# Fitting a minibinder to a NifU-like protein

How does a binder cover hydrophobic side chains when charged ones lie right beside them? That is the problem posed by a helical face of the NIF system FeS cluster assembly NifU N-terminal domain-containing protein from *Ligilactobacillus saerimneri*, where valine, isoleucine and aromatic rings sit among lysines, arginine and aspartates.

Target sequence: MGLASLNNLYREIVLEHAQYPQNKGSLPKATHEQTLHNPTCGDTITVQLQIQDNKVIQACFSGQGCSISQASASILTEVVQGHSVDDCRHMVTAFSDLVIGQEIEPADEQLLGDAAILGSVAQFPTRIKCATLAWKALYQAIGATEEGR

Starting minibinder, 90 residues: NRGRSRREILRDLKVRFIMSMQTPRARVIFREENGRIVLRVTYRLRGRPERELERVLTPEQIDALYDFMERYPNGGDSDEIYEEFLRIIQ

Predicted complex (target, then binder):
Amino acid sequence: MGLASLNNLYREIVLEHAQYPQNKGSLPKATHEQTLHNPTCGDTITVQLQIQDNKVIQACFSGQGCSISQASASILTEVVQGHSVDDCRHMVTAFSDLVIGQEIEPADEQLLGDAAILGSVAQFPTRIKCATLAWKALYQAIGATEEGR
Amino acid sequence: NRGRSRREILRDLKVRFIMSMQTPRARVIFREENGRIVLRVTYRLRGRPERELERVLTPEQIDALYDFMERYPNGGDSDEIYEEFLRIIQ
């Protein structure tokens, strides 16, 4: 697939998720929550998770922002459901490499699922923070690795 | 570095720092090589040519980067913030 075709797919998926977001709203049974604000563009995203037995049962997002931050949050809530907390940490780590254009292992790409298309944002450095906002909130919501000792 | 594994430190640096500090003027990459954390930065300060540096991070530098992240949890795009970052890793 050529670069132009991949960019078109990226834009189509971003617009679809921004216009028809998955899991947007509040999560009454949330066990974990984090709100982050992007001071550069003014985006604000809250990620809420219901975690039971070290597994994400349900994920929701809320807030306001650009199409990219909304789409990234929407995709995040889809791909994390059913995964362990450790899988989510792997996802965020792989995602951070992906969005700056670094290669990631095939297993990590498979774990990211549909979120892998957001790797196209590496071509648009001014948008990397927009794409990462929800993922940083996820990381903070599930706990810093320093607490895990 | 306070009892955390190198893998945990690398993950934390990538997520908390790279995602916050990537701008059109800078690329910040953390990776592990030969059991050590390596940082590569390509950056351009205002009015200066683009530069690149690569460093194997010492435990002291890692501690300083954690302090830096506490001061700038959302990063920034000012020359002053990048100069402070660069002083840590020089």

All structures and effects here come from computational prediction, and none has been confirmed by experiment. Each candidate makes replacements in the current lead, meaning the best binder so far, and is compared with it.

## Candidate 1

Q: What happens with leucine in place of Arg4, asparagine in place of Arg11 and Arg27, and tyrosine in place of Val15?

A: The predicted effect is strongly negative, and no reliable complex emerges. Val15, in the binder's first helix, normally rests against target Val92 and Tyr139. A tyrosine ring may be too bulky there, though losing Arg4's salt bridge to target Glu146 could also matter.

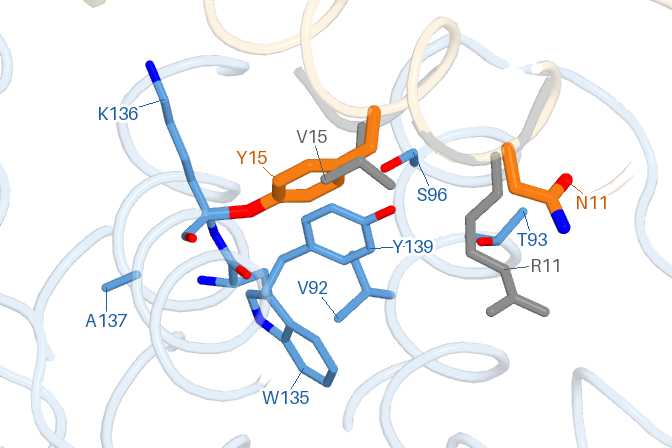
Tyrosine and asparagine (new, orange) replace Val15 and Arg11 (old, gray) near target Val92, Thr93 and Tyr139 (blue). Here and below, any dashes link polar atoms that lie close in one sampled model; the text follows the consensus of the predictions, so the two can differ.

## Candidate 2

Q: How does tryptophan in place of Pro24 fare?

A: Its predicted effect is negative. This loop proline lies against target Thr126, and with tryptophan the binder's placement becomes uncertain. Added bulk or lost backbone rigidity could be responsible.

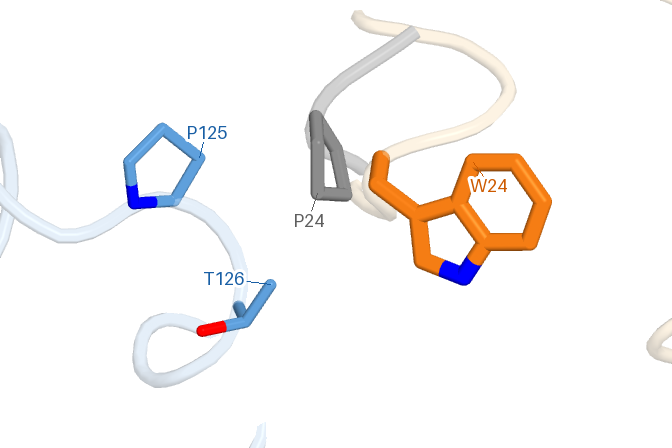
Tryptophan replaces Pro24 beside target Pro125 and Thr126.

## Candidate 3

Q: What about glutamine in place of Glu8, tyrosine in place of Lys14 and Gly75, and arginine in place of Ser20?

A: A large negative effect is predicted, without a dependable binding arrangement. Tyrosine cannot keep Lys14's salt bridge to target Asp97. Ser20 hydrogen-bonds to target Lys136, which an arginine might repel.

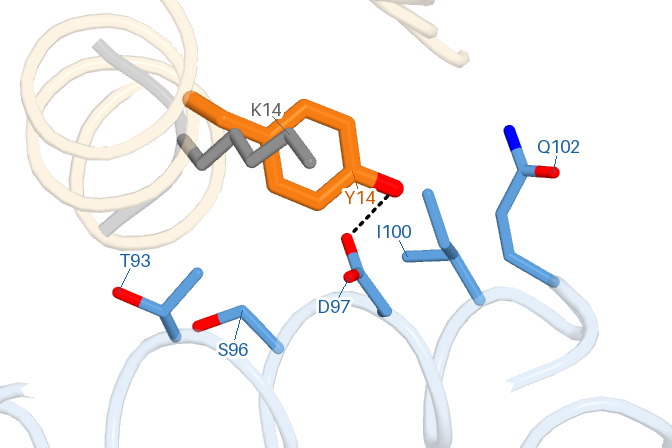
Tyrosine replaces Lys14 near target Thr93 and Asp97.

## Candidate 4

Q: What does alanine in place of Ile18 do?

A: The predicted effect is strongly positive, making this the current lead. Isoleucine reaches from the first helix to target Ile100, whereas alanine makes no consistent contact, so the contacts do not explain the gain. Perhaps the smaller side chain lets the helix settle more comfortably, or alanine's preference for helices steadies it.

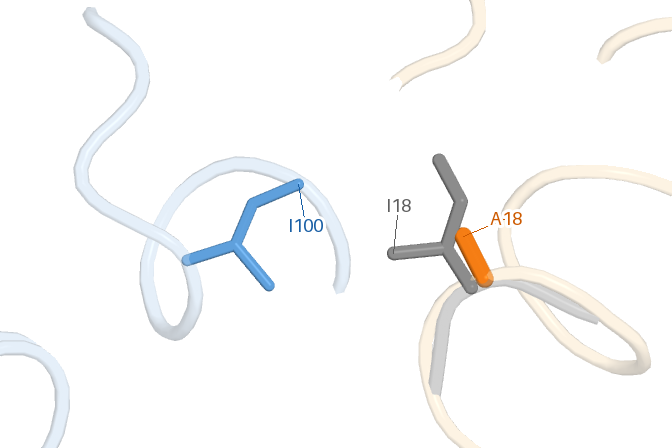
Alanine replaces Ile18 beside target Ile100.

## Candidate 5

Q: What follows from tyrosine in place of Thr23, serine in place of Pro24 and Ile29, and tryptophan in place of Gly76?

A: Together they have a negative predicted effect. Ile29, on the binder's first strand, leans on target Ile100 and Gln102, which serine only grazes. Position 24 also loosens against target Thr126, so reduced packing is a plausible cause.

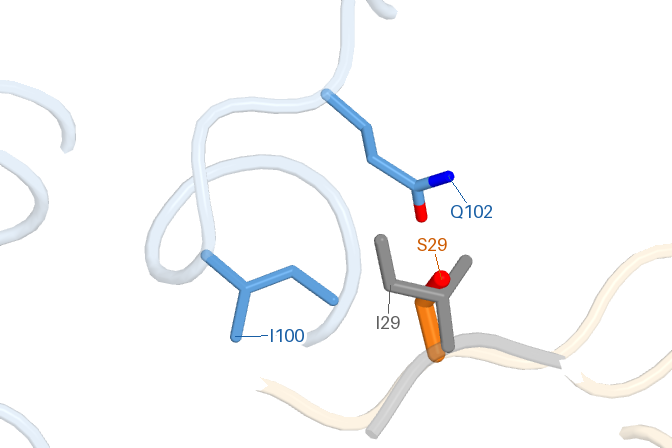
Serine replaces Ile29 near target Ile100 and Gln102.

## Candidate 6

Q: How about glutamate in place of Arg11, aspartate in place of Pro24, leucine in place of Gly76 and methionine in place of Asp77?

A: The predicted effect is neutral, so the current lead stays. Glutamate removes a positive charge near target Arg89 but gives up arginine's packing and its hydrogen bond to the backbone of target Ala144. Gains and losses may cancel.

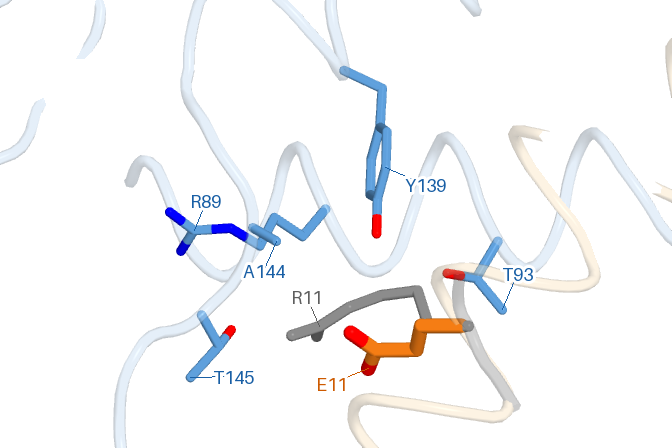
Glutamate replaces Arg11 near target Arg89, Thr93 and Tyr139.

## Candidate 7

Q: What comes of serine in place of Asp12, glutamate in place of Ser20, threonine in place of Gln22 and aspartate in place of Thr23?

A: The effect is predicted to be sharply negative, and the binder cannot be placed with confidence. The replacements put at risk hydrogen bonds from Asp12 to target Tyr139 and from Ser20 to target Lys136, along with Gln22's packing.

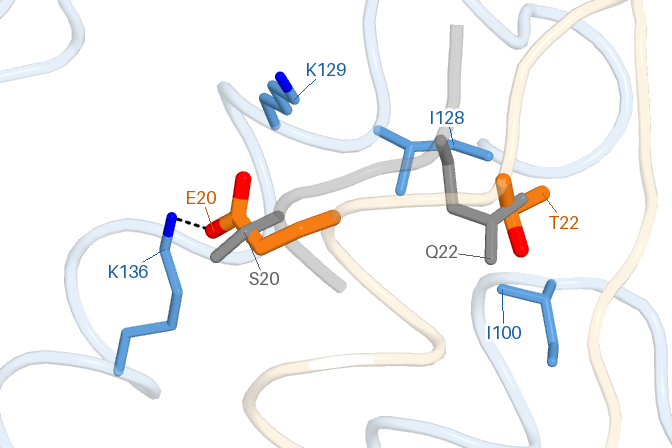
Glutamate and threonine replace Ser20 and Gln22 near target Ile100, Lys129 and Lys136.

## Candidate 8

Q: What does tyrosine in place of Gln22 change?

A: The predicted effect is negative. Both side chains reach from the loop to target Ile100 and Ile128, and binder Pro24 even gains contact with target Pro125. These contacts leave the decline unexplained.

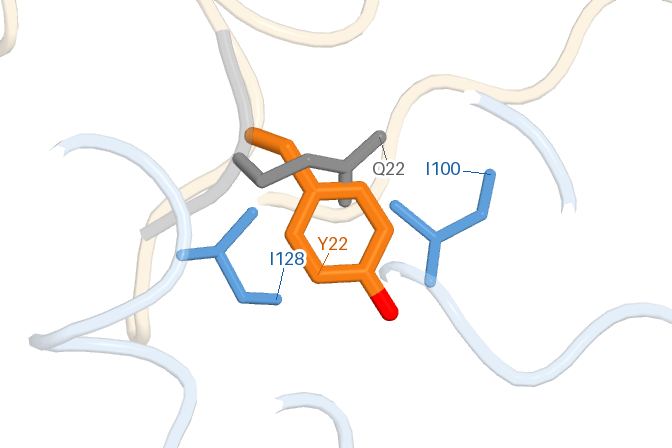
Tyrosine replaces Gln22 beside target Ile100 and Ile128.

## Candidate 9

Q: What happens with lysine in place of Arg11 and Asp12, glutamate in place of Gln22, and tyrosine in place of Ile29?

A: This set has a strongly negative predicted effect and yields no trustworthy complex. Reversing the charge at position 12 may disrupt its hydrogen bond to target Tyr139, while position 11 stays positive near target Arg89. No single cause is isolated.

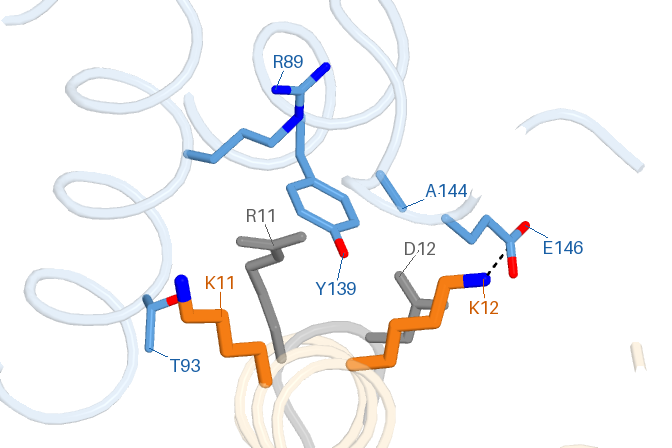
Lysines replace Arg11 and Asp12 near target Arg89 and Tyr139.

## Candidate 10

Q: What about leucine in place of Asp12, lysine in place of Arg16, glutamate in place of Ile29 and tryptophan in place of Asp77?

A: The predicted effect is heavily negative, with the docking unresolved. Leucine's side chain cannot hydrogen-bond to target Tyr139, and glutamate would bring charge against hydrophobic target Ile100. Either might contribute.

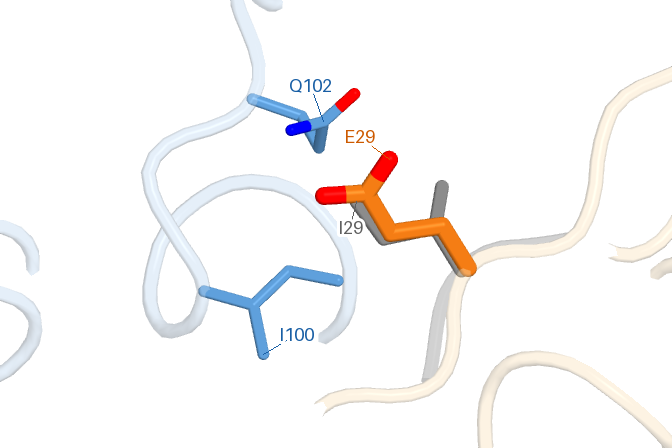
Glutamate replaces Ile29 near target Ile100 and Gln102, with the candidate laid onto the earlier design's pose.

## Candidate 11

Q: How does the binder fare with asparagine in place of Lys14, phenylalanine in place of Val15, tryptophan in place of Pro24 and glutamate in place of Gly76?

A: A strongly negative effect is predicted, and its position is unclear. Three earlier suspects recur: a lost salt bridge to target Asp97, a ring at position 15, and Trp24, already unfavorable alone.

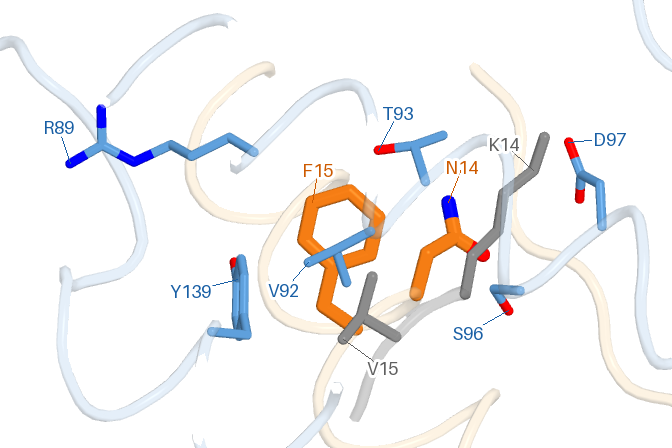
Phenylalanine and asparagine replace Val15 and Lys14 near target Val92, Asp97 and Tyr139.

## Candidate 12

Q: What does glutamate in place of Asn74 do?

A: Its predicted effect is neutral, and it is not kept. This loop position retains contact with target Pro39 and adds packing against target His37, plus a hydrogen bond to that residue's backbone. Extra contacts need not improve a design.

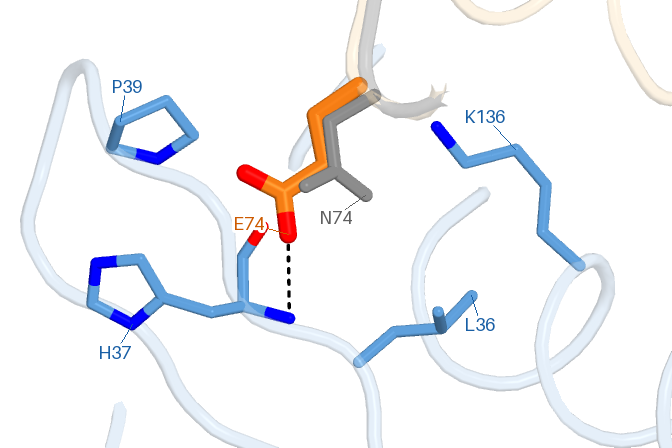
Glutamate replaces Asn74 near target His37 and Pro39.

## Candidate 13

Q: What follows from isoleucine in place of Met19, asparagine in place of Ser20, aspartate in place of Gln22 and alanine in place of Pro24?

A: The combined predicted effect is negative. Positions 19 and 20 keep their partners, but the following loop loses packing against target Ile128 and Thr126. That may outweigh a new salt bridge between binder Arg11 and target Asp86.

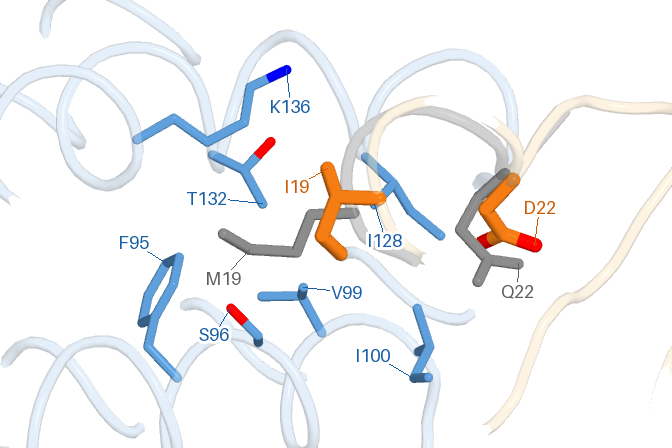
Isoleucine and aspartate replace Met19 and Gln22 near target Ile100, Ile128 and Thr132.

## Candidate 14

Q: What happens with glutamine in place of Arg11, tyrosine in place of Arg16, lysine in place of Arg27 and glutamate in place of Asn74?

A: A large positive effect is predicted, and all four join Ala18 in the current lead. Gln11 keeps contact with target Thr93 without holding a positive charge beside target Arg89. On the strand, Lys27 hydrogen-bonds to the backbone of target Ile100, where arginine had no stable partner. Tyr16 loses arginine's contact with target Tyr139, and Glu74 only brushes target Lys136.

Reduced repulsion and the new hydrogen bond are plausible contributors, but no replacement can take the credit alone. Candidate 6 also removes Arg11, without a net gain.

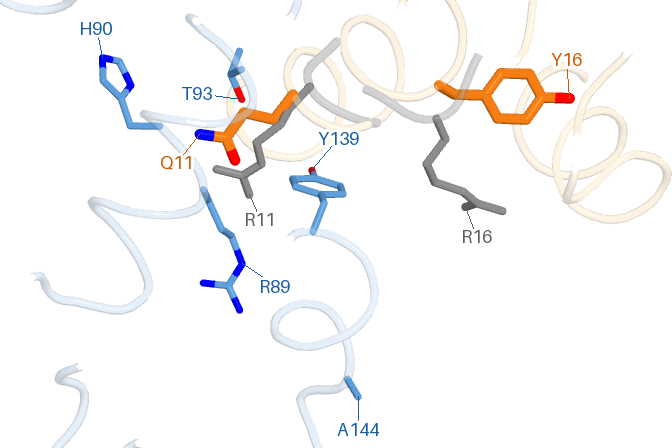
Glutamine and tyrosine replace Arg11 and Arg16 near target Arg89, Thr93 and Tyr139.

## Candidate 15

Q: How about proline in place of Val15, leucine in place of Met19, arginine in place of Lys27 and asparagine in place of Glu74?

A: The predicted effect is negative. Despite new polar contacts elsewhere, hydrogen bonds disappear from binder positions 12, 20 and 27 to target Tyr139, Lys136 and Ile100, respectively. Proline keeps valine's partners but may strain the helix.

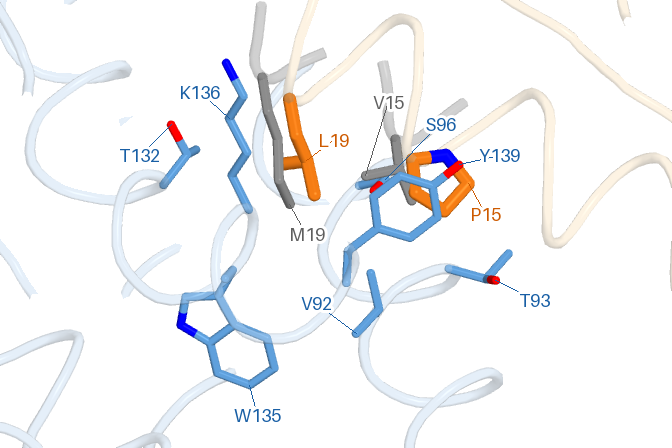
Leucine and proline replace Met19 and Val15 near target Val92, Trp135 and Tyr139.

## Candidate 16

Q: What comes of methionine in place of Val15, aspartate in place of Met19 and Glu74, and isoleucine in place of Val28?

A: Their predicted effect is strongly negative. Asp19 forms salt bridges with target Lys129 and Lys136 but loses methionine's contacts with target Val92, Ser96 and Trp135. Those bridges may not repay the lost packing and the cost of stripping water from a charge, though the other replacements could share the blame.

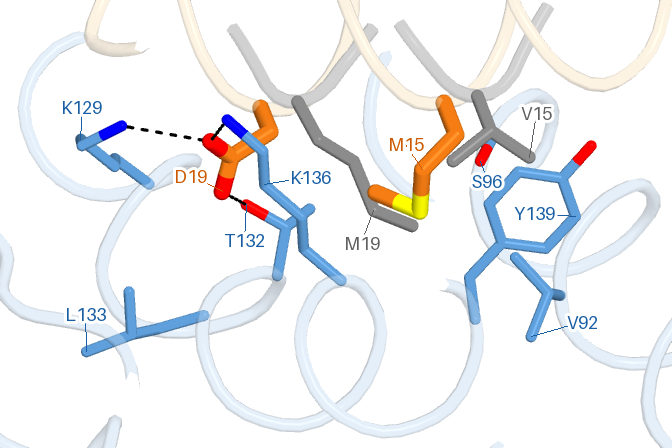
Aspartate and methionine replace Met19 and Val15 near target Val92, Lys129 and Lys136.

## Candidate 17

Q: What about tryptophan in place of Gln11, tyrosine in place of Lys14, aspartate in place of Ser20 and leucine in place of Val28?

A: The effect is predicted to be very negative, leaving no credible complex. As in candidates 3 and 11, target Asp97 loses its lysine partner. Two large rings might also crowd target Thr93.

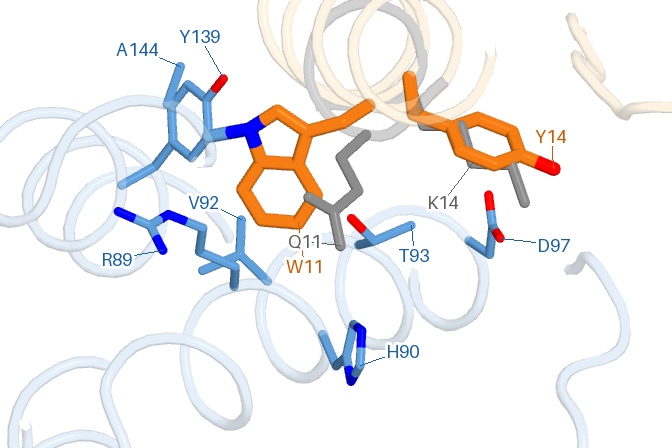
Tryptophan and tyrosine replace Gln11 and Lys14 near target Thr93 and Asp97.

## Candidate 18

Q: How does asparagine in place of Gln11 fare?

A: It has a negative predicted effect. The shorter amide still meets target Thr93, but binder Lys14 no longer does, while binder Pro73 gains a backbone hydrogen bond to target Lys136. Glutamine's extra methylene may help seat the helix.

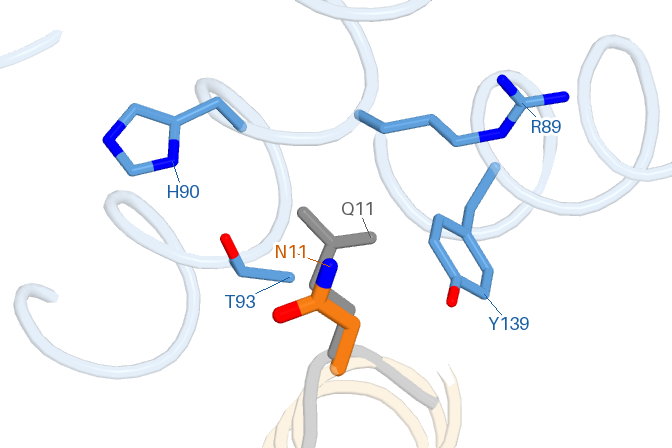
Asparagine replaces Gln11 near target Arg89 and Thr93.

## What this target wants

The best design overall is candidate 14, carrying Gln11, Tyr16, Ala18, Lys27 and Glu74. It is predicted to be far better than the start, with a confidently modelled interface.

Final sequence: NRGRSRREILQDLKVYFAMSMQTPRAKVIFREENGRIVLRVTYRLRGRPERELERVLTPEQIDALYDFMERYPEGGDSDEIYEEFLRIIQ

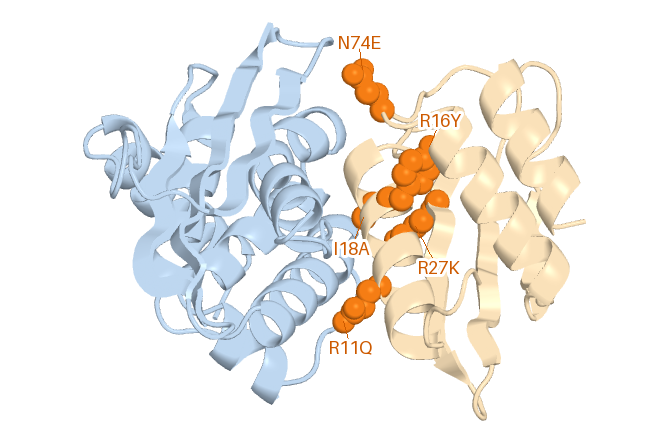
The final complex shows the target in pale blue, the binder in pale orange and side chains that differ from the start as orange spheres.

The predictions favor an interface carried by the binder's first helix. At its center are hydrophobic side chains: compact Val15 against target Val92 and Tyr139, and flexible Met19 reaching target Val92, Thr132 and Trp135. A small residue suits position 18, where alanine is the only replacement shown to help alone.

Around that center, they favor neutral glutamine at 11, lysine at 14 for target Asp97, and hydrogen bonds from Asp12 and Ser20 to target Tyr139 and Lys136. Beyond the helix, binder Gln22 and Lys27 engage target Ile100, and Ile29 rests against target Gln102.

Single replacements argue against asparagine at 11, tyrosine at 22 and tryptophan at 24. Grouped replacements suggest, less firmly, avoiding rings or proline at 15, charge at 19 or 20, and the loss of Asp12, Lys14 or Ile29.